Mutating a minibinder against a Nocardiopsis SnoaL-like protein

A histidine sits among the arginines of a positively charged helix on our target, a SnoaL-like protein from Nocardiopsis. Nearby strands add hydrophobic patches. Every structure and binding outcome here is a computational prediction, not a measurement.

Target sequence: MTTTAESLHLYLTRYPKEMVSAAEDPEAVVDRYFTPDYMFLSDGVAQDRRRLLAHARAVRRKAPETDLEVQETVVEGRRVSARYTVRATINGRRMDTEIYMFGEMADDGRLSRLDQITRVLKRPTE

Starting binder, with 63 residues in three helices: MSDEEKLLEEYEKIAREVVKDFIAAGGDDDKLSEILNKRKGLNAGAYMVVTDFFEKILAEESQ

Structure prediction before any mutation:
């Protein structure tokens, strides 16, 4: 049995890479991390299953190298929150995005609710 | 048109708007994150796709 904290960690560090990987169908990835009736808002825009799958296929065509850095997490029962950064390089350009999320995990460790905002970070000078 | 193709068309349209704003800002690379952040409802992957389109469109306009 995976704790809520462990499930959150797996989501934050593995889900983004699994979604952009050609190693398995994106349907399997969505079903691994989200309940069938999940609700996911990104900046107030619903990310239903159809949209998530289309998004994954679009991103996979770019074959991005992606790394994850988790800055903060809070877990209270099944309620979770996090601040983390997705670091990517696309066509030679660094693209780092900071995500703040609030969510709820089901008993099986999948997300039933996710509400997040995203912010593109300024490129590091160097 | 597939869902993927519709989404790519949407991201390309956004990227053309970003190019326009970027040029209006004097082509200042330090302003790109601000310009991208004005577009709400995007996630990290969407920003990646938009940025890829942005670079390709910008390269075409610089020739």
């Amino acid at each position: 049995m995976t704790t809520t904290a462990e499930s959150l960690h797996l989501y934050l560090t593995r889900y983004p890479k699994e979604m952009v990987s050609a190693a398995e169908d994106p349907e399997a990835v969505v079903d691994r991390y989200f309940t069938p009736d999940y609700m996911f808002l990104s900046d107030g825009v619903a990310q239903d299953r159809r949209r998530l799958l289309a998004h994954a296929r679009a991103v996979r065509r770019k074959a991005p190298e992606t790394d994850l850095e988790v800055q903060e997490t809070v877990v209270e029962g099944r309620r979770v929150s996090a601040r983390y950064t997705v670091r990517a390089t696309i066509n030679g350009r660094r693209m780092d995005t900071e995500i703040y999320m609030f969510g709820e995990m089901a008993d099986d460790g999948r997300l039933s609710r996710l509400d997040q905002i995203t912010r593109v970070l300024k490129r590091p000078t160097e | 048109m597939s869902d993927e193709e519709k989404l790519l068309e949407e991201y390309e349209k956004i990227a053309r708007e970003v190019v326009k704003d970027f040029i209006a800002a004097g082509g200042d690379d330090d302003k790109l994150s601000e310009i991208l952040n004005k577009r709400k409802g995007l996630n990290a992957g969407a920003y990646m796709v938009v940025t890829d389109f942005f670079e390709k469109i910008l390269a075409e306009e610089s020739q």

Each design modifies the baseline, meaning the best binder so far. Mutated residues are always the binder's, and the partners they contact are the target's.

Design 1 combines L32Q, E55D and K56G. L32 grazes R93, E55 forms a salt bridge with it, and K56 lies near the like-charged K62. With these mutations, predicted binding suffers. D55 keeps the bridge and Q32 hydrogen-bonds to R123, so the cost may come from glycine and aspartate being poor helix formers.

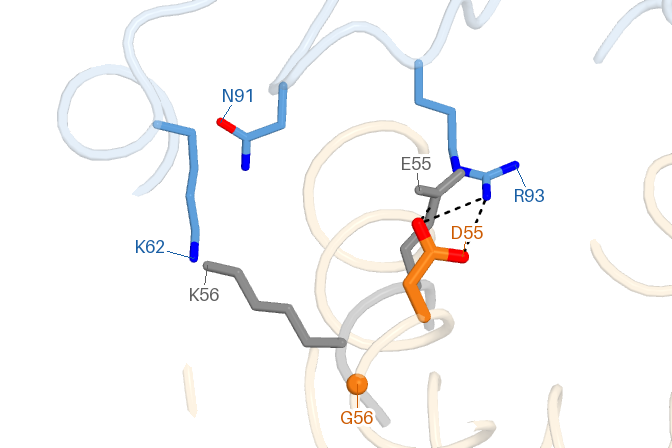
E55D and K56G near target K62 and R93, with old side chains gray, new ones orange and target residues blue. The close-ups each come from a single predicted structure, whose polar contacts are dashed; some don't hold up in repeat predictions, and the text doesn't count them.

Design 2 makes Y11F and V49I. Y11 hydrogen-bonds to the helix's histidine, H55, while V49 rests against V59 and K62. According to the model, binding is essentially unaffected. F11 packs against H55 and I49 against A58 and V59, perhaps offsetting the lost hydrogen bond.

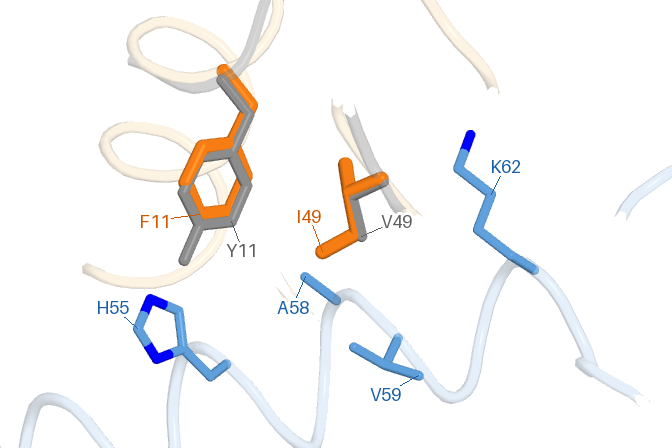
Y11F and V49I beside target H55, A58 and V59.

Design 3 carries E4R, L36A and A46H. E4 pairs with R61, L36 covers V120, and A46 brushes H55. Placed in the baseline, these shift predicted binding sharply downward. R4 now puts a positive charge beside R61, a plausible source of repulsion, and binder N43 loses its hydrogen bond to H55.

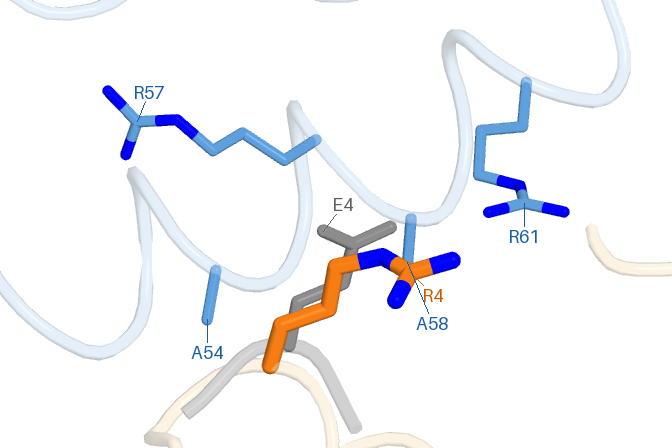
E4R beside target R57 and R61.

Design 4 tries D29Y, L32I and S33F. D29 bridges to R93 and R123, L32 skims R93, and S33 touches V120. The modelled complex binds about as tightly as the baseline. Y29 and I32 make no lasting contact, but F33 spreads over V120, L121 and K122, possibly compensating.

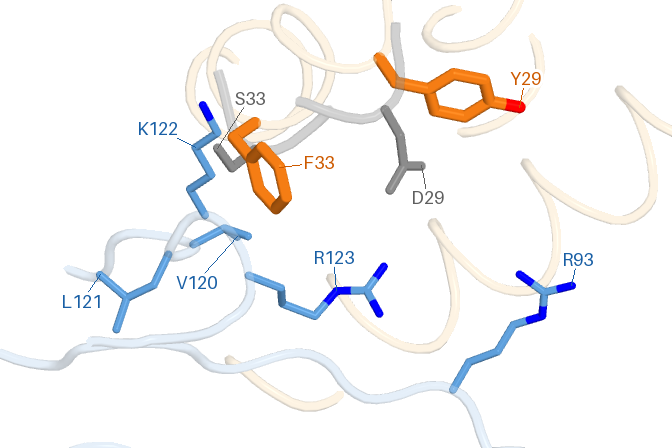
S33F and D29Y near target R93, V120 and K122.

Design 5 brings L32A, A44H and D52F. L32 barely reaches R93, A44 sits against V86 and T97, and D52 touches I90 and pairs with K62. This variant's predicted binding is far weaker than the baseline's. H44 hydrogen-bonds to T97 but may crowd the strands, while F52 touches K62 without complementing its charge.

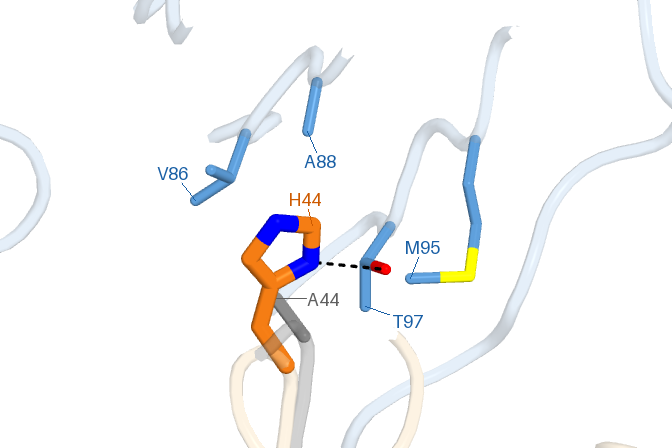
A44H against target V86 and T97.

Design 6 pairs N43H with V49W. N43 hydrogen-bonds to H55, and V49 meets V59 and K62. Here, computed binding suffers. H43 bonds to Q47 instead, and W49 adds packing and a backbone hydrogen bond at A58. The contacts alone don't explain the decline.

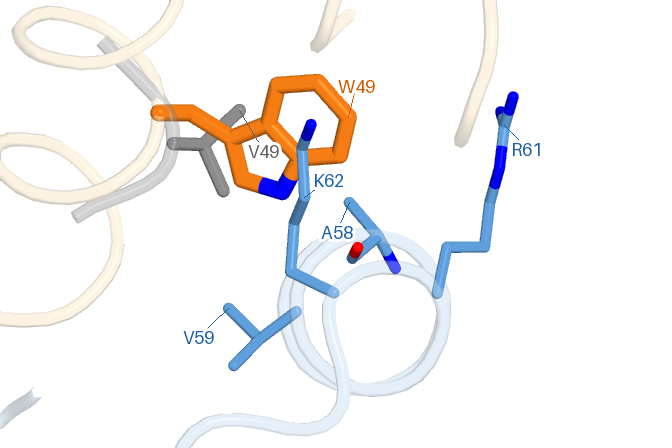
V49W beside target A58, V59 and K62.

Design 7 makes L8W, G41Y and N43A. L8 lies against A58 and R61, G41's backbone bonds to target D43, and N43 bonds to H55. The model says binding decreases. W8 keeps only A58, and Y41 and A43 hardly reach the target, suggesting that the binder's loop loses its anchoring.

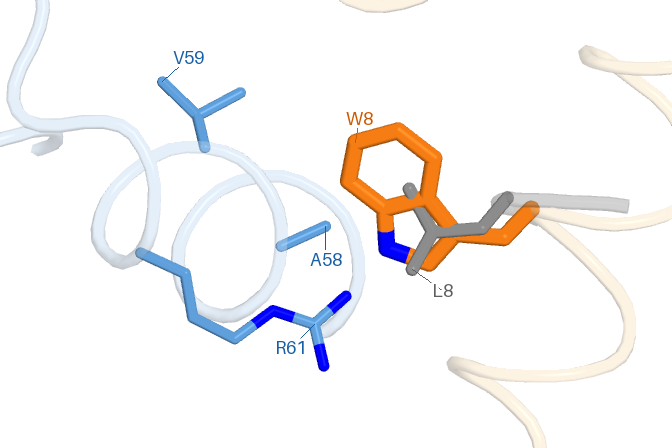
L8W near target A58 and R61.

Design 8 introduces E4S, E5D and M48R. E4 pairs with R61, E5 has no regular partner, and M48 contacts P64, A88 and I90. Added to the baseline, they shift predicted binding favorably, and all are kept. S4 touches A54 and R57, D5 takes over the R61 bridge, and R48 hydrogen-bonds to A63's backbone. Arginine may fit because its long stem preserves packing against A88 and I90 while its tip makes polar contacts.

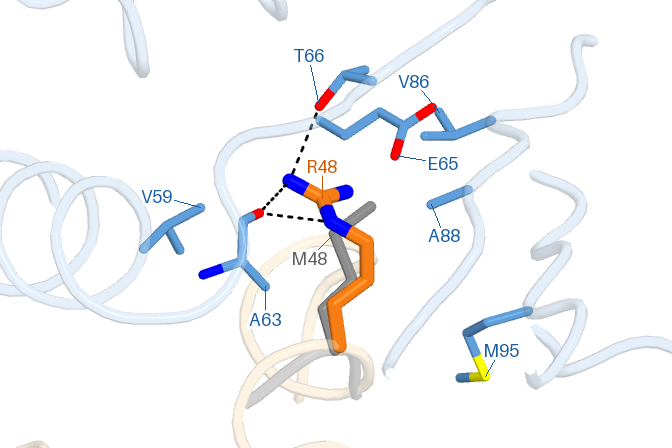
M48R among target A63, A88 and M95.

Design 9 tests D3I, D29E and G45N. D3 pairs with R50, D29 with R93 and R123, and G45 lightly touches H55 and V59. The complex is predicted to bind much less tightly than the baseline. E29 keeps its bridges, but I3 cannot, and binder D5 loses its bridge too. N45 presses against H55 and V59, perhaps nudging the helices apart.

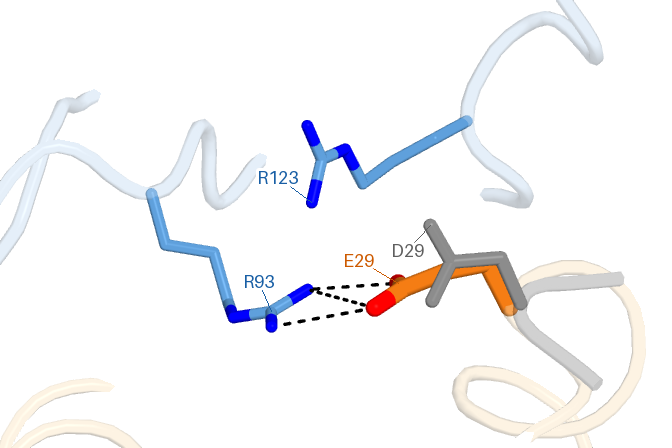
D29E beside target R93 and R123.

Design 10 makes D29Q and E55R. Both original acids pair with R93, and D29 also with R123. Its computed binding is stronger than the baseline's, so both mutations carry forward. Q29 has no stable contact and R55 lies against the like-charged R93, so charge pairing doesn't explain it. New hydrogen bonds, from binder G41 to R51 and binder R48 to R93's backbone, may contribute.

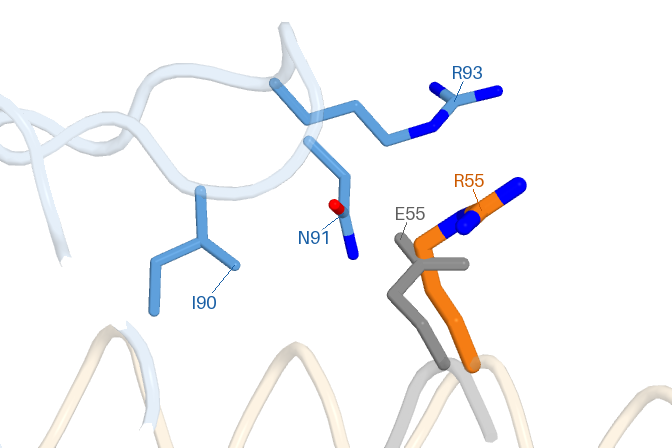
E55R near target I90 and R93.

Design 11 combines L7A and D30H. L7 nestles against A54, H55 and A58, while D30 grazes K122. With this pair, predicted binding suffers badly. The binder cannot be placed reliably, so lost leucine packing is only a guess at the cause.

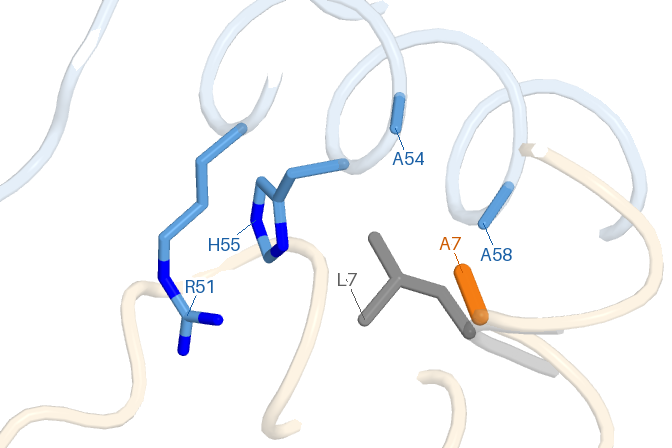
L7A overlaid on the baseline pose, near target A54, H55 and A58.

Design 12 takes L7A and D30H again and adds Q29D, replacing a glutamine with no steady partner. According to the model, binding decreases greatly. No dependable pose emerges, and restoring this acid evidently doesn't rescue the pair.

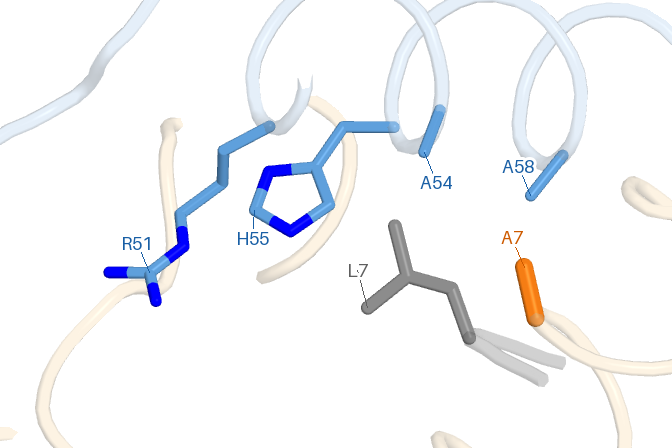
L7A with target R51, A54 and H55.

Design 13 carries S4D, D5Y and V49Y. S4 hydrogen-bonds to R61, D5 pairs with it, and V49 touches V59 and K62. In the baseline, these shift predicted binding steeply downward. The pose is uncertain, though losing the D5 bridge or enlarging position 49 could be responsible.

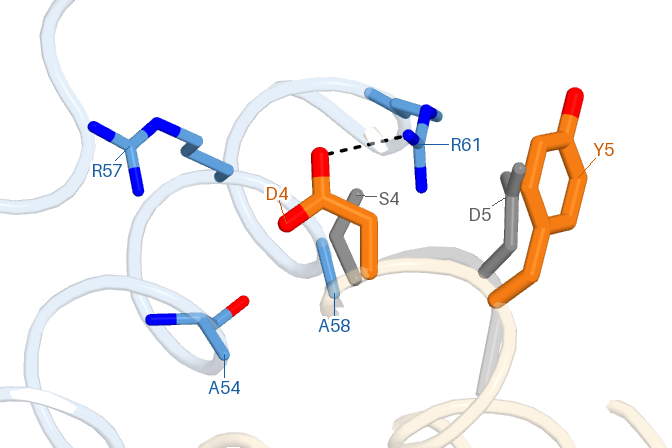
S4D and D5Y near target R57 and R61.

Design 14 tries D3S, L7N and Y47W. D3 bridges to R50, L7 contacts A54, H55 and A58, and Y47 leans on V120. This complex is expected to bind far less tightly than the baseline. Charge, hydrophobicity and size all change together, and there is no trustworthy pose to separate them.

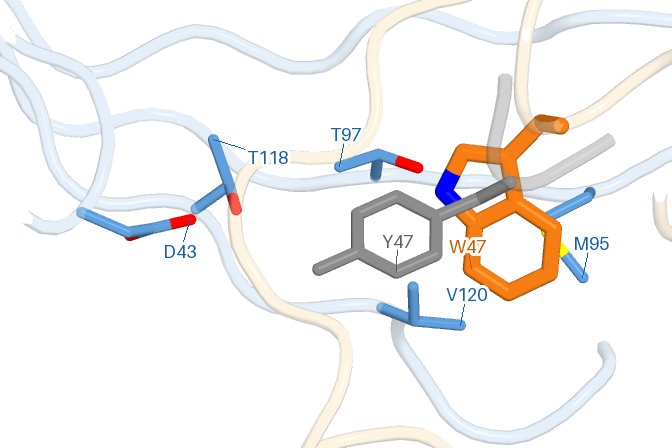
Y47W overlaid on the baseline pose, near target T97 and V120.

Design 15 makes S33W, N43H and A46Q. S33 meets V120 and K122, N43 bonds to H55, and A46 skims H55 and V59. Its predicted binding is much weaker than the baseline's. Every replacement is larger, so crowding is possible, but the new contacts are unresolved.

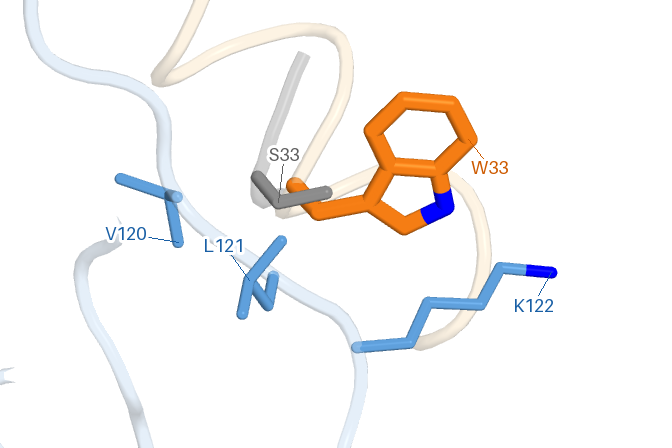
S33W beside target V120, L121 and K122.

Design 16 brings S33M, A44S and K56L. S33 touches V120 and K122, A44 sits on V86 and T97, and K56 is near K62. For this set, computed binding suffers heavily. Without a reliable pose, I can only suggest that serine's hydroxyl suits the hydrophobic V86 poorly.

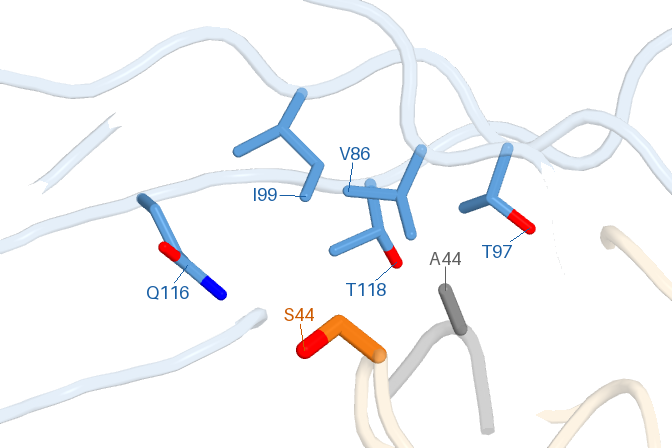
A44S overlaid on the baseline pose, near target V86 and T97.

Design 17 combines L7A, D30H and R55E. L7 contacts A54, H55 and A58, D30 brushes K122, and R55 lies against R93. According to the model, binding increases, and this becomes the baseline. A7 touches H55, H30 packs against K122, and E55 regains its bridge to R93, although binder N43 leaves H55. Only R55E separates this from design 11, so it accounts for the rescue, probably by turning repulsion into attraction.

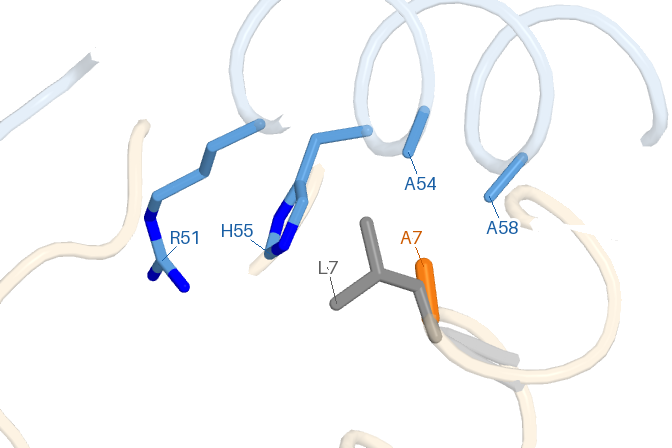
L7A beside target A54, H55 and A58.

Design 18 pairs S4A with L8A. S4 touches R57 and A58 and hydrogen-bonds to R61, while L8 covers A58 and R61. Placed in the baseline, they shift predicted binding very unfavorably. A4 keeps only R57, and A8 scarcely reaches its partners. With position 7 already trimmed, the first helix probably has too little grip left.

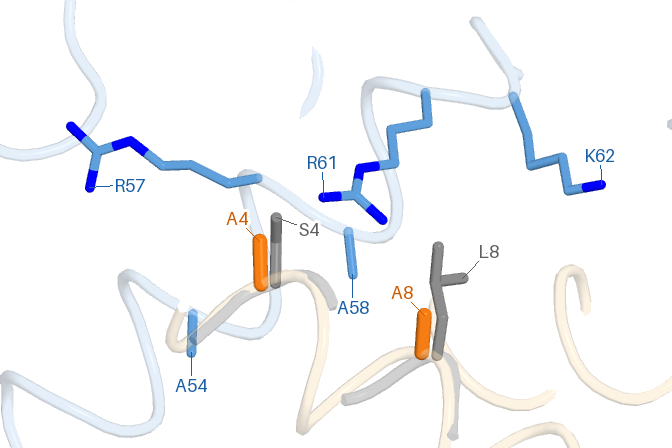
S4A and L8A near target R57, A58 and R61.

The best overall is design 17, predicted to bind far better than the start, with a confidently modelled interface. It carries E4S, E5D, L7A, D29Q, D30H and M48R, and position 55 is back to glutamate.

Final sequence: MSDSDKALEEYEKIAREVVKDFIAAGGDQHKLSEILNKRKGLNAGAYRVVTDFFEKILAEESQ

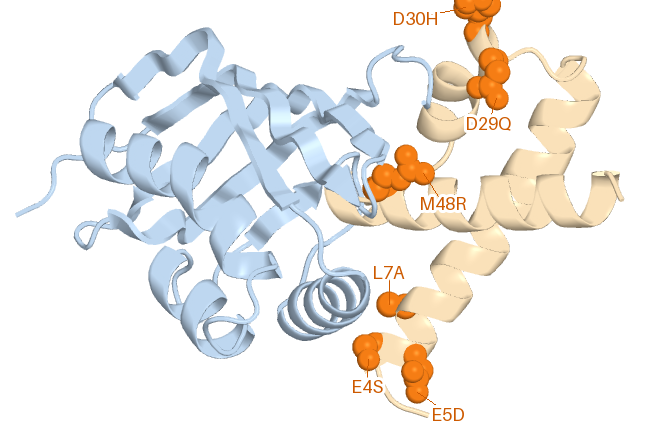
The final complex, with the target pale blue, the binder pale orange and side chains that differ from the start as orange spheres.

Along the target's basic helix, the predictions favor acids at binder positions 3 and 5 for R50 and R61, a small hydrogen-bonding residue at 4, leucine at 8, an aromatic ring at 11 against H55, and a modest hydrophobic residue at 49. Toward the strands, they favor alanine at 44 against V86, arginine at 48 across A88 and I90, and glutamate at 55 for R93, at least once L7A and D30H are present. Binder S33, L36, N37 and Y47 surround target V120, while G41 anchors the binder's loop through backbone hydrogen bonds.

The predictions disfavor positive charge at binder position 4, removing the acid at 3, large aromatics at 49, bigger or polar residues at 44, and trimming 4 and 8 together. These mutations all came in groups, so treat each as a tendency that depends on the surrounding sequence.